Researcher: This site on a DUF2963 domain-containing protein is mostly β-strand, with exposed aromatic and aliphatic side chains among charged ones. How can a 63-residue helical minibinder cover the greasy patches while leaving those charges a partner or access to water?

The target is: MINKTTIYYRADKTIDYIFENDKETGYIIKKTQYQSDGTNIDYVSEYDKDTGQEVKVTFYQFDGKTIECIAEYDKGTCKLVKDTTYQSDGKTIRKINEYNQSTGESIKDIYYQIDGKTIAYVNEYDDNGTLIQTIYYNDDGTVKDIINF

The starting binder is: MNSSSNSIRELYVNAGFLRKSSKERIILILIELHGEVSANAGSEEWEKMLEILKELIEEVQSA

The predicted pose of the binder on its target:
Amino acid sequence: MINKTTIYYRADKTIDYIFENDKETGYIIKKTQYQSDGTNIDYVSEYDKDTGQEVKVTFYQFDGKTIECIAEYDKGTCKLVKDTTYQSDGKTIRKINEYNQSTGESIKDIYYQIDGKTIAYVNEYDDNGTLIQTIYYNDDGTVKDIINF
Amino acid sequence: MNSSSNSIRELYVNAGFLRKSSKERIILILIELHGEVSANAGSEEWEKMLEILKELIEEVQSA
Repeated sequence: MINKTTIYYRADKTIDYIFENDKETGYIIKKTQYQSDGTNIDYVSEYDKDTGQEVKVTFYQFDGKTIECIAEYDKGTCKLVKDTTYQSDGKTIRKINEYNQSTGESIKDIYYQIDGKTIAYVNEYDDNGTLIQTIYYNDDGTVKDIINF
Repeated sequence: MNSSSNSIRELYVNAGFLRKSSKERIILILIELHGEVSANAGSEEWEKMLEILKELIEEVQSA
């Protein structure tokens, strides 16, 4: 059995967005939002089929093909738990932010060097989301400097 | 922003940063700048720039 797909159009007859609904629950499991041109994807939202909760959003660059960033949510608390930003190639990671799934407060920010593999620096936060430390790294992964707040 | 998708993108991608105070946002911007200078530094002059940025972070934190 195939999930239901429904196309919604703007007044000018370009595609606005597409829903995909789970065949058993009827919940939306995917939304594809198009840019004003009706051709290039703006973002794709993915939903948990059992709860209907949005769990992931993928944002695309203006070409509608290259990923710009991804946001991920906890399906139980509905809070943002992670976002990932990519370099212009849409494949090499630029940064990752992590959040507490219960409070939504920041836990850690990880910034990468241009290779998308070597960590450049990390921000760490306390349980209240207050910045407590920044660690800068050398190219070889050893600690270069630390700022305590 | 005049597009609803741009506003939604800002909420999704910048949520943690936008929830912070203006002071915290300034500190985070200076931390990012320090990291970019550090990644490119190869001389004593660049190391002096890093020290200045670290002093600015401390001044903003104490203000």

Modeller: All structures and binding effects here are computed, so they are plausible guesses rather than measurements.

Researcher: The first trial puts G16F in binder helix 1 and E32I in helix 2. What happens?

Modeller: Predicted binding is weaker, and the variant cannot be placed reliably. G16 only grazes target Y99, while E32 forms a salt bridge with target R94. Isoleucine cannot keep that bridge, and phenylalanine may be too bulky. The starting binder remains the working design, the one each trial builds on and is compared with.

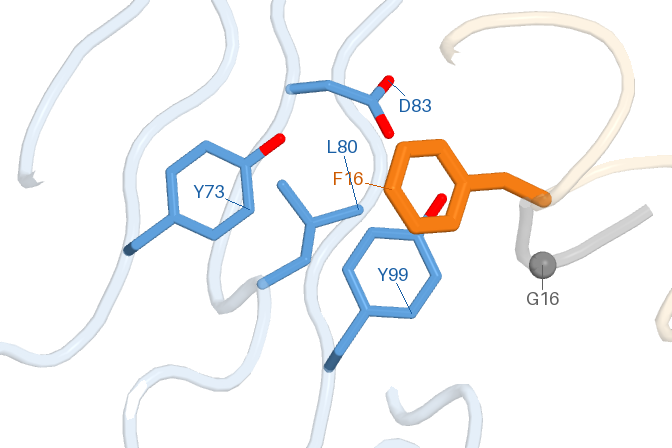
G16F, with the old residue gray, the new one orange, and target Y73, L80, D83 and Y99 blue. Here and below, any dashes link polar atoms that lie close in one sampled model; the text counts only contacts that most of the models share.

Researcher: What about G35L and S38L in helix 2, with K54P in helix 3?

Modeller: Predicted affinity is lower, with no dependable pose. G35 lies near target Y121 and Y136, S38 hydrogen-bonds to target K144, and K54 pairs with target D145. The changes remove those polar side chains, and proline may distort the helix.

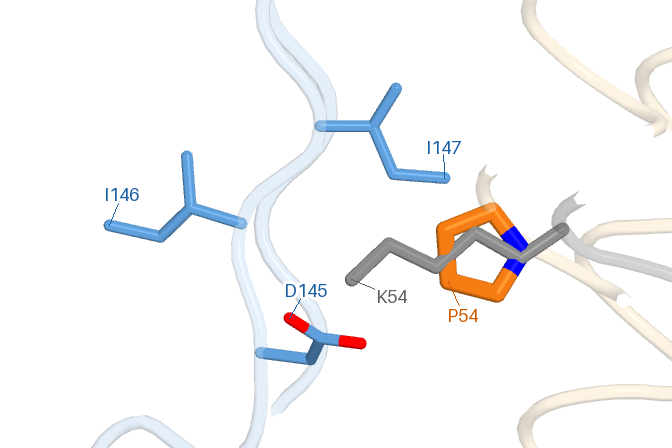
K54P overlaid on the earlier pose, with target D145, I146 and I147.

Researcher: And I31F in helix 2, with Q61V in helix 3?

Modeller: Predicted binding is reduced. I31 nestles among target Y121, T134 and F149, and Q61 also meets that phenylalanine. A ring at position 31 might crowd the patch, but the new arrangement is uncertain.

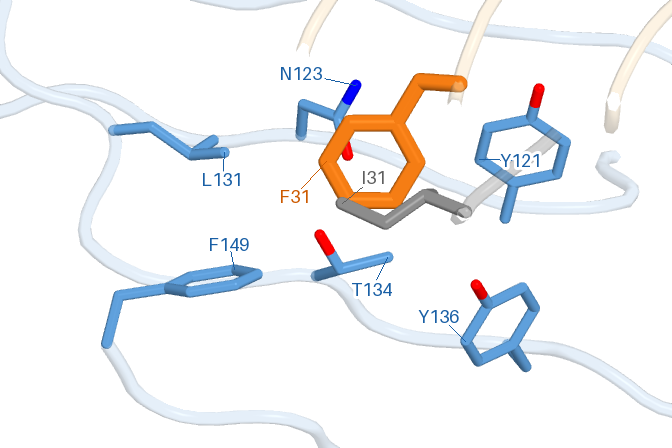
I31F among target Y121, T134, Y136 and F149.

Researcher: How do R19L, in helix 1, and E32R fare?

Modeller: They weaken predicted binding and leave no trustworthy pose. Leucine cannot reproduce R19's hydrogen bond to the target G104 backbone or its salt bridge with target E105. R32 would also face target R94 with a like charge.

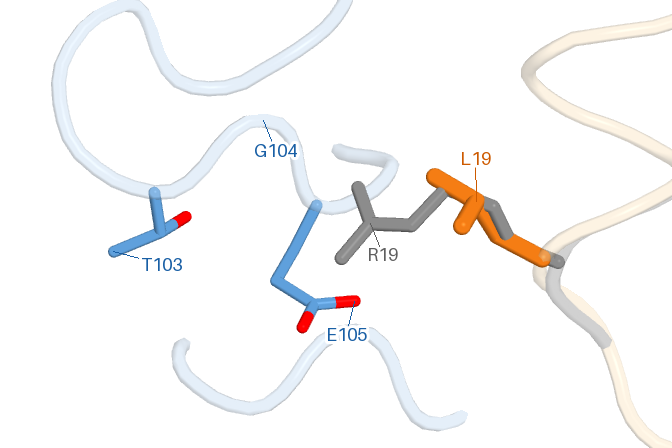
R19L beside target T103, G104 and E105.

Researcher: What comes of Y12R and A15G in helix 1?

Modeller: Predicted binding is essentially unchanged, so neither is kept. Y12's hydrogen bond to target E54 becomes a salt bridge, and arginine still lies against target V57 and F59. Position 15 skims target L80 either way. Losses elsewhere, including R19's bridge to target E105, may offset any gain.

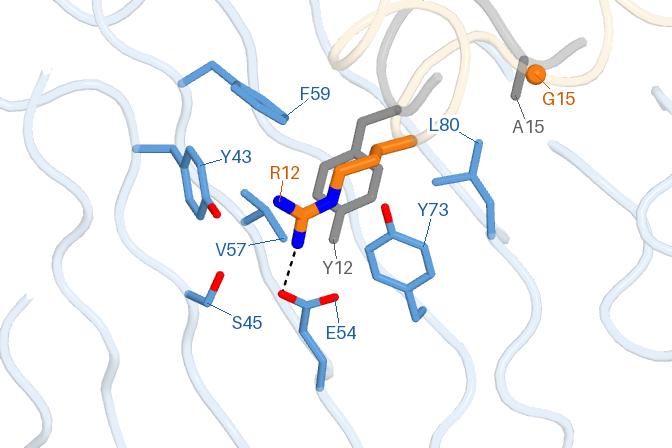
Y12R and A15G with target E54, V57, F59, Y73 and L80.

Researcher: Suppose helix 2 takes L28E and E32D.

Modeller: Predicted affinity is lower, and the placement is unresolved. L28 sits loosely near target D109 and L131, where glutamate would meet a like charge and a greasy neighbour. The shorter D32 may also struggle to reach target R94.

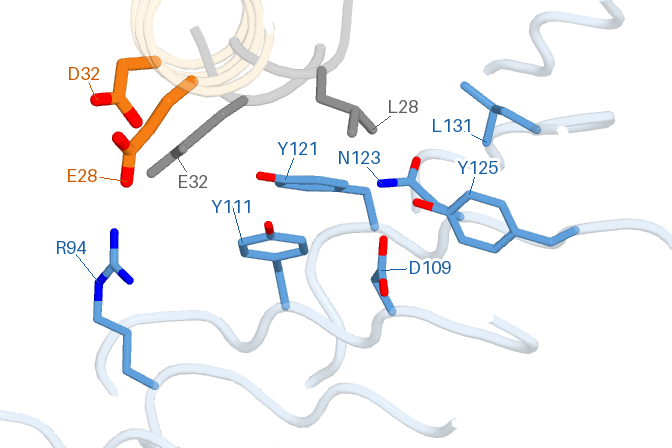
L28E and E32D overlaid on the earlier pose, with target R94, D109 and L131.

Researcher: What do Y12F and V13G do in helix 1?

Modeller: They reduce predicted binding. There is no reliable structure to inspect, but F12 lacks the hydroxyl for bonding to target E54. Glycine removes the side chain resting on target F59 and C69, and may loosen the helix.

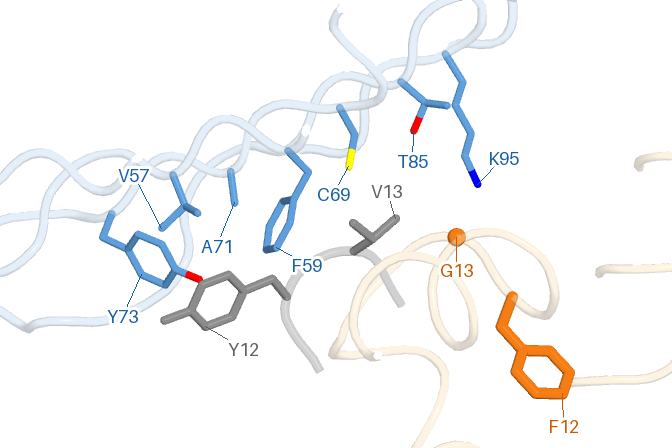
Y12F and V13G overlaid on the earlier pose, with target V57, F59, C69 and Y73.

Researcher: Next are S5A and K20F in loops, with H34F in helix 2.

Modeller: Predicted affinity is about the same, and the working design stays. S5 loses its hydrogen bond to target D42. F20 keeps lysine's contact with target Y125 but not its bond to target S106, and F34 meets target Y136 more lightly than histidine does. New contacts from binder W46 to target Y136 and K144 may compensate.

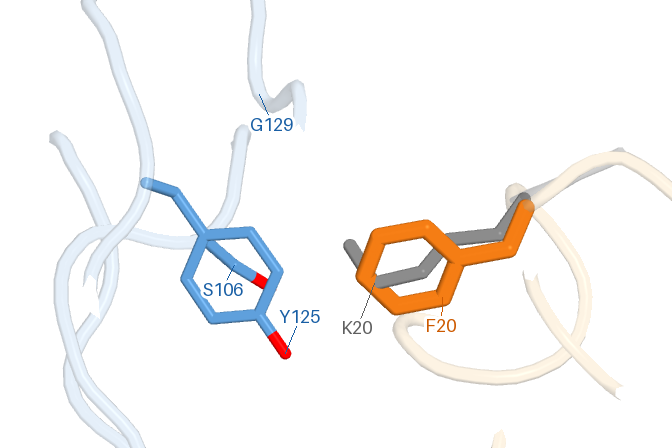
K20F near target S106, Y125 and G129.

Researcher: How about R9E in helix 1, with I31L?

Modeller: Predicted binding is weaker, without a credible pose. R9 forms salt bridges with target D42 and E68, which would probably repel glutamate. Leucine branches differently from isoleucine and may fit less well against target Y121, T134 and F149.

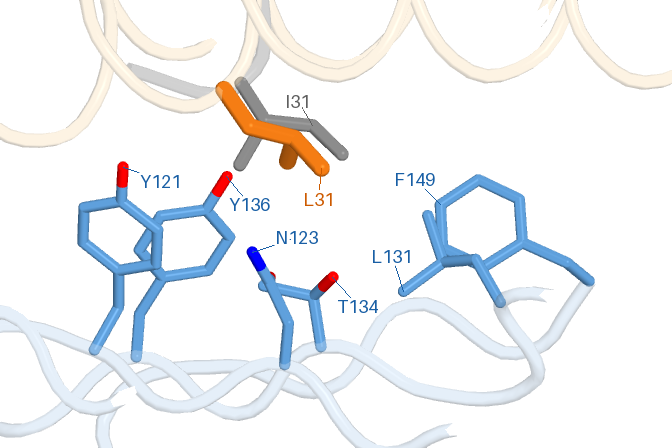
I31L among target Y121, T134, Y136 and F149.

Researcher: And R9W with K20M?

Modeller: This pair lowers predicted affinity. Tryptophan gives up the charge pairing with target D42 and E68, and methionine cannot replace lysine's hydrogen bond to target S106. Either could matter, as the new contacts cannot be assigned.

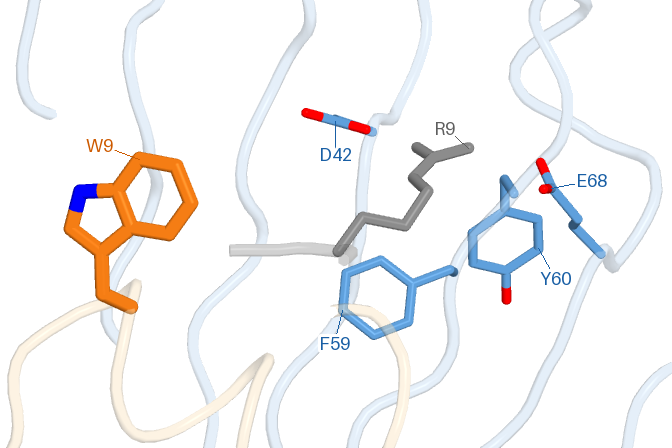
R9W overlaid on the earlier pose, with target D42, F59, Y60 and E68.

Researcher: What follows from R9K and Q61Y?

Modeller: Predicted binding is roughly unchanged, and neither carries forward. K9 keeps the bridge to target E68 and the contact with target F59, adding target C69 but losing target D42. Y61 stays against target F149 and adds a hydrogen bond to its backbone. The trades appear to balance.

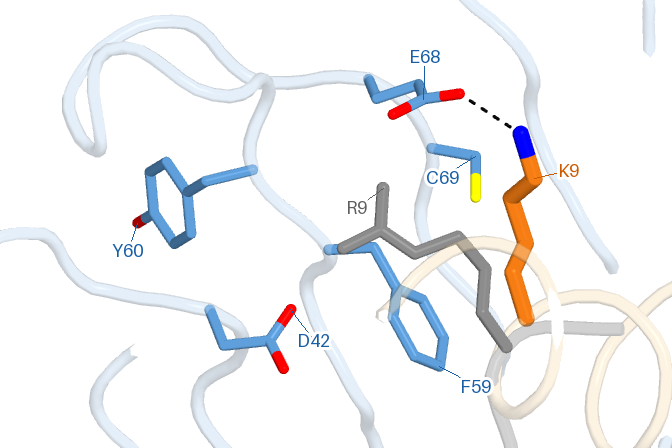
R9K with target D42, F59, E68 and C69.

Researcher: What about Y12K and I31N?

Modeller: Predicted binding is reduced, and the binder's position is uncertain. Lysine removes the ring lying on target V57, F59 and Y73. Asparagine brings a polar amide to the patch around target Y121 and F149, where burying it is probably costly.

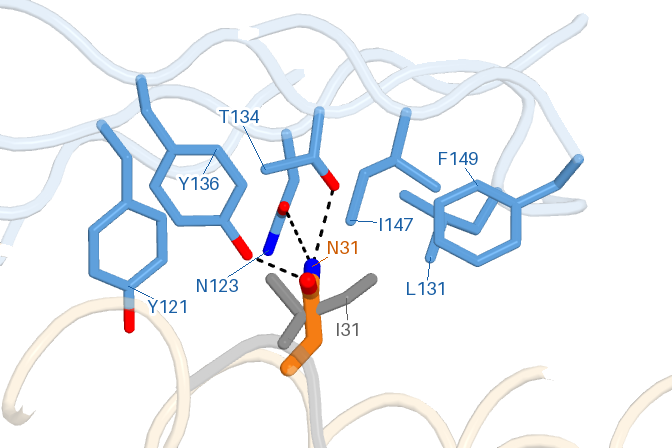
I31N among target Y121, T134, Y136 and F149.

Researcher: Now take Y12I and L28I, with E47K in helix 3.

Modeller: Predicted affinity is lower, with no settled pose. I12 cannot make tyrosine's hydrogen bond to target E54, which may contribute. L28 has only glancing contacts beforehand and E47 no steady ones, so their roles are unclear.

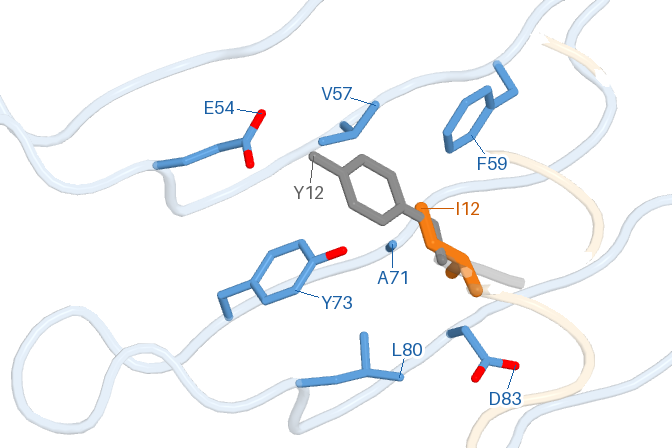
Y12I beside target E54, V57, F59 and Y73.

Researcher: What happens with Y12R and, in helix 3, L50M?

Modeller: Predicted binding is much stronger, and both enter the working design. L50 has no steady target contact, whereas the longer, flexible methionine reaches target Y136 and I147. Of tyrosine's partners, R12 retains target F59. Elsewhere, binder L28, E32 and E36 gain contacts with target L131, Y111 and R94 respectively, while S38 releases target K144. Since Y12R makes little difference alongside A15G, methionine filling a hydrophobic gap is a plausible explanation, though no trial isolates it.

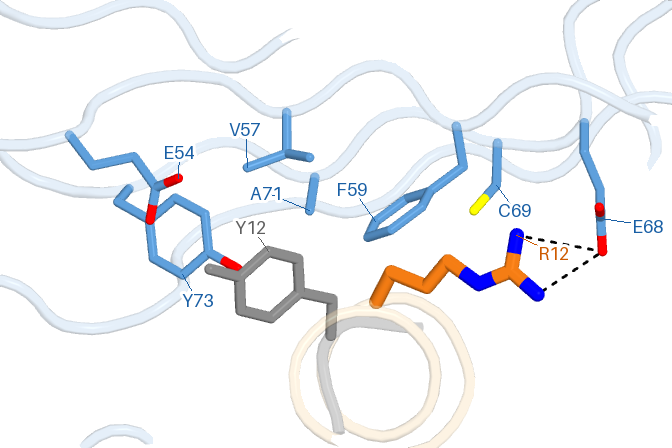
Y12R with target E54, V57, F59 and Y73.

Researcher: From there, what do R9F, H34F and the helix 3 change S43D do?

Modeller: Predicted affinity is higher, and all are kept. F9 gives up the salt bridges to target D42 and E68 but covers target F59 and C69, suggesting that nonpolar packing can replace charge pairing here. F34 maintains contact with target Y136, and D43 just brushes target K144. The credit cannot be divided among them.

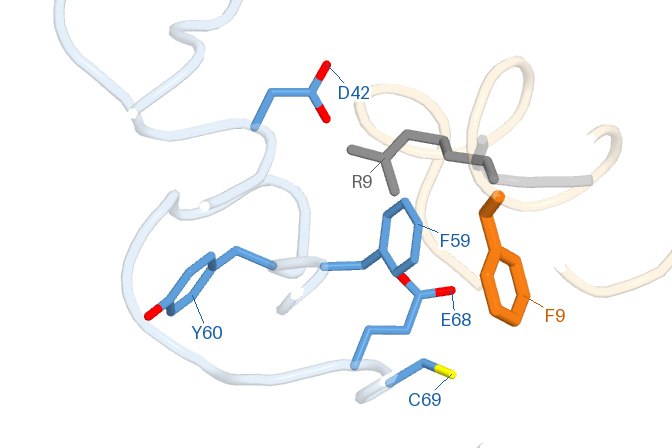
R9F with target D42, F59, E68 and C69.

Researcher: How do the loop changes S4R and K20Q fare?

Modeller: They weaken predicted binding and are dropped. R4 loses serine's contact with target F62 and only grazes target D42. Q20 lacks lysine's hydrogen bonds to target S106 and the G129 backbone, and scarcely meets target Y125, perhaps because it is shorter.

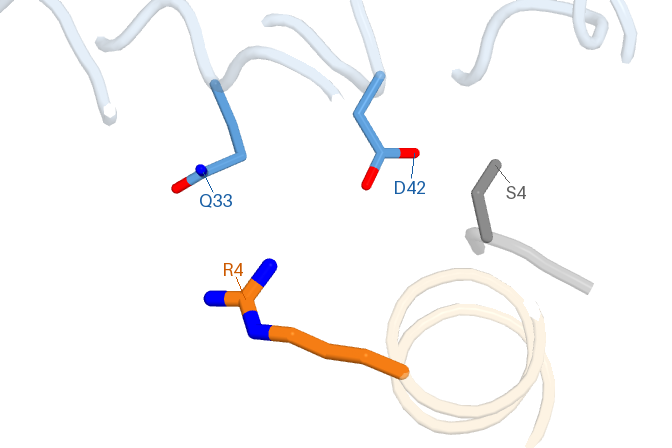
S4R near target Q33 and D42, with the old binder overlaid on the new pose.

Researcher: And F34D with E36Q, both in helix 2?

Modeller: Predicted affinity is far lower. Aspartate largely loses phenylalanine's contact with target Y136, probably leaving that ring less covered. Position 36 only skims target R94 before and after, though removing its charge could weaken a longer-range attraction.

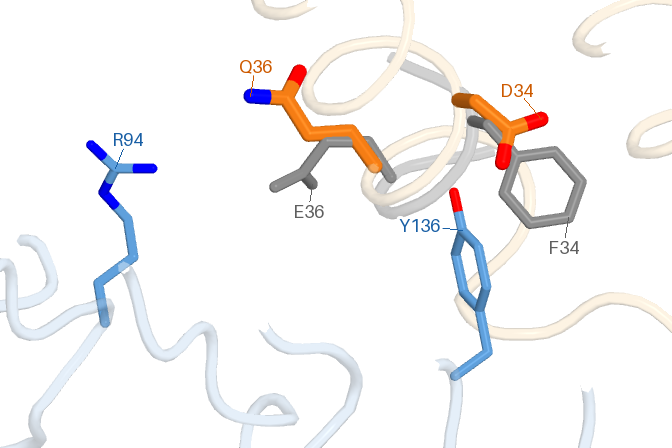
F34D and E36Q with target R94 and Y136.

Researcher: What about I8E and G16P in helix 1?

Modeller: Predicted binding is improved, and both join the working design. E8 rests against target Y43 as isoleucine does. P16 meets target L80 and Y99, where glycine has no steady contact. Its compact ring may fit where the earlier phenylalanine might not, but neither is tried alone.

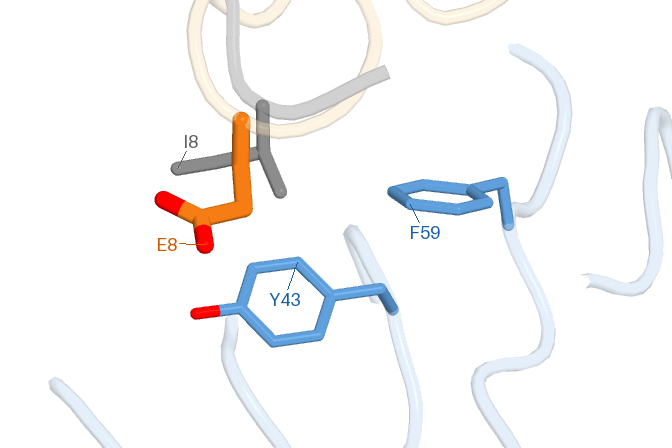
I8E beside target Y43 and F59.

Researcher: What comes of E24L and F34W in helix 2, with I57Q in helix 3?

Modeller: Predicted binding is much weaker, so none is kept. L24 still touches target L131 but loses the hydrogen bond to its backbone, and binder L28 loses its contact there. W34 remains on target Y136. Q57 stays on target F149 but trades contact with target I147 for a backbone hydrogen bond at target N148. The new contacts apparently do not repay the losses.

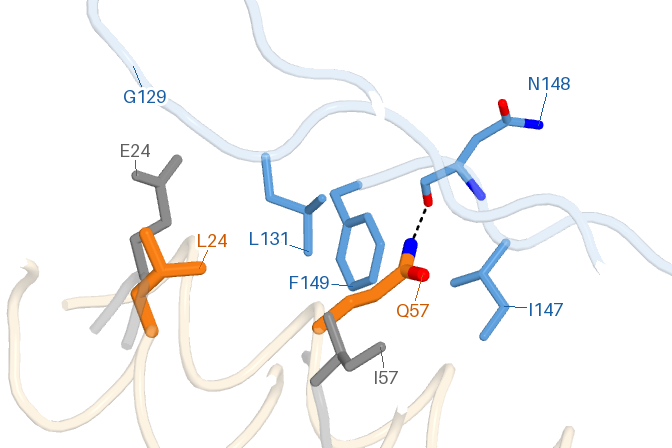
I57Q and E24L with target L131, I147, N148 and F149, the old binder overlaid on the new pose.

Researcher: Which design is best overall?

Modeller: The one carrying I8E, R9F, Y12R, G16P, H34F, S43D and L50M. Its predicted affinity is far higher than the starting binder's, and its interface is confidently modelled.

Its sequence is: MNSSSNSEFELRVNAPFLRKSSKERIILILIELFGEVSANAGDEEWEKMMEILKELIEEVQSA

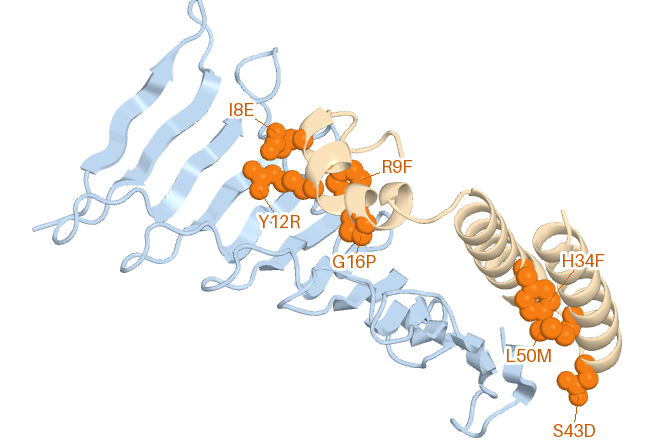
The final complex, with the target pale blue, the binder pale orange and side chains that differ from the start as orange spheres.

Researcher: So what does this target want from a binder?

Modeller: The predictions favour nonpolar cover on its exposed strands, although grouped changes make each position's preference an inference. In helix 1, F9 and V13 cover target F59 and C69, and compact P16 meets target L80 and Y99. In helices 2 and 3, branched I31 fits target Y121, T134 and F149, aromatic F34 and flexible M50 cover target Y136, and I57 lies on target I147 and F149.

Around these patches, they favour matched polar partners. In the final model, binder R12 pairs with target E54, binder E32 and E36 with target R94, and binder K54 with target D145, while binder R19, K20 and E24 supply hydrogen bonds.

They disfavour combinations that put asparagine, aspartate or glutamine at the packing positions 31, 34 and 57 respectively, reshape I31, strip V13 to glycine, replace E32, or set like charges face to face.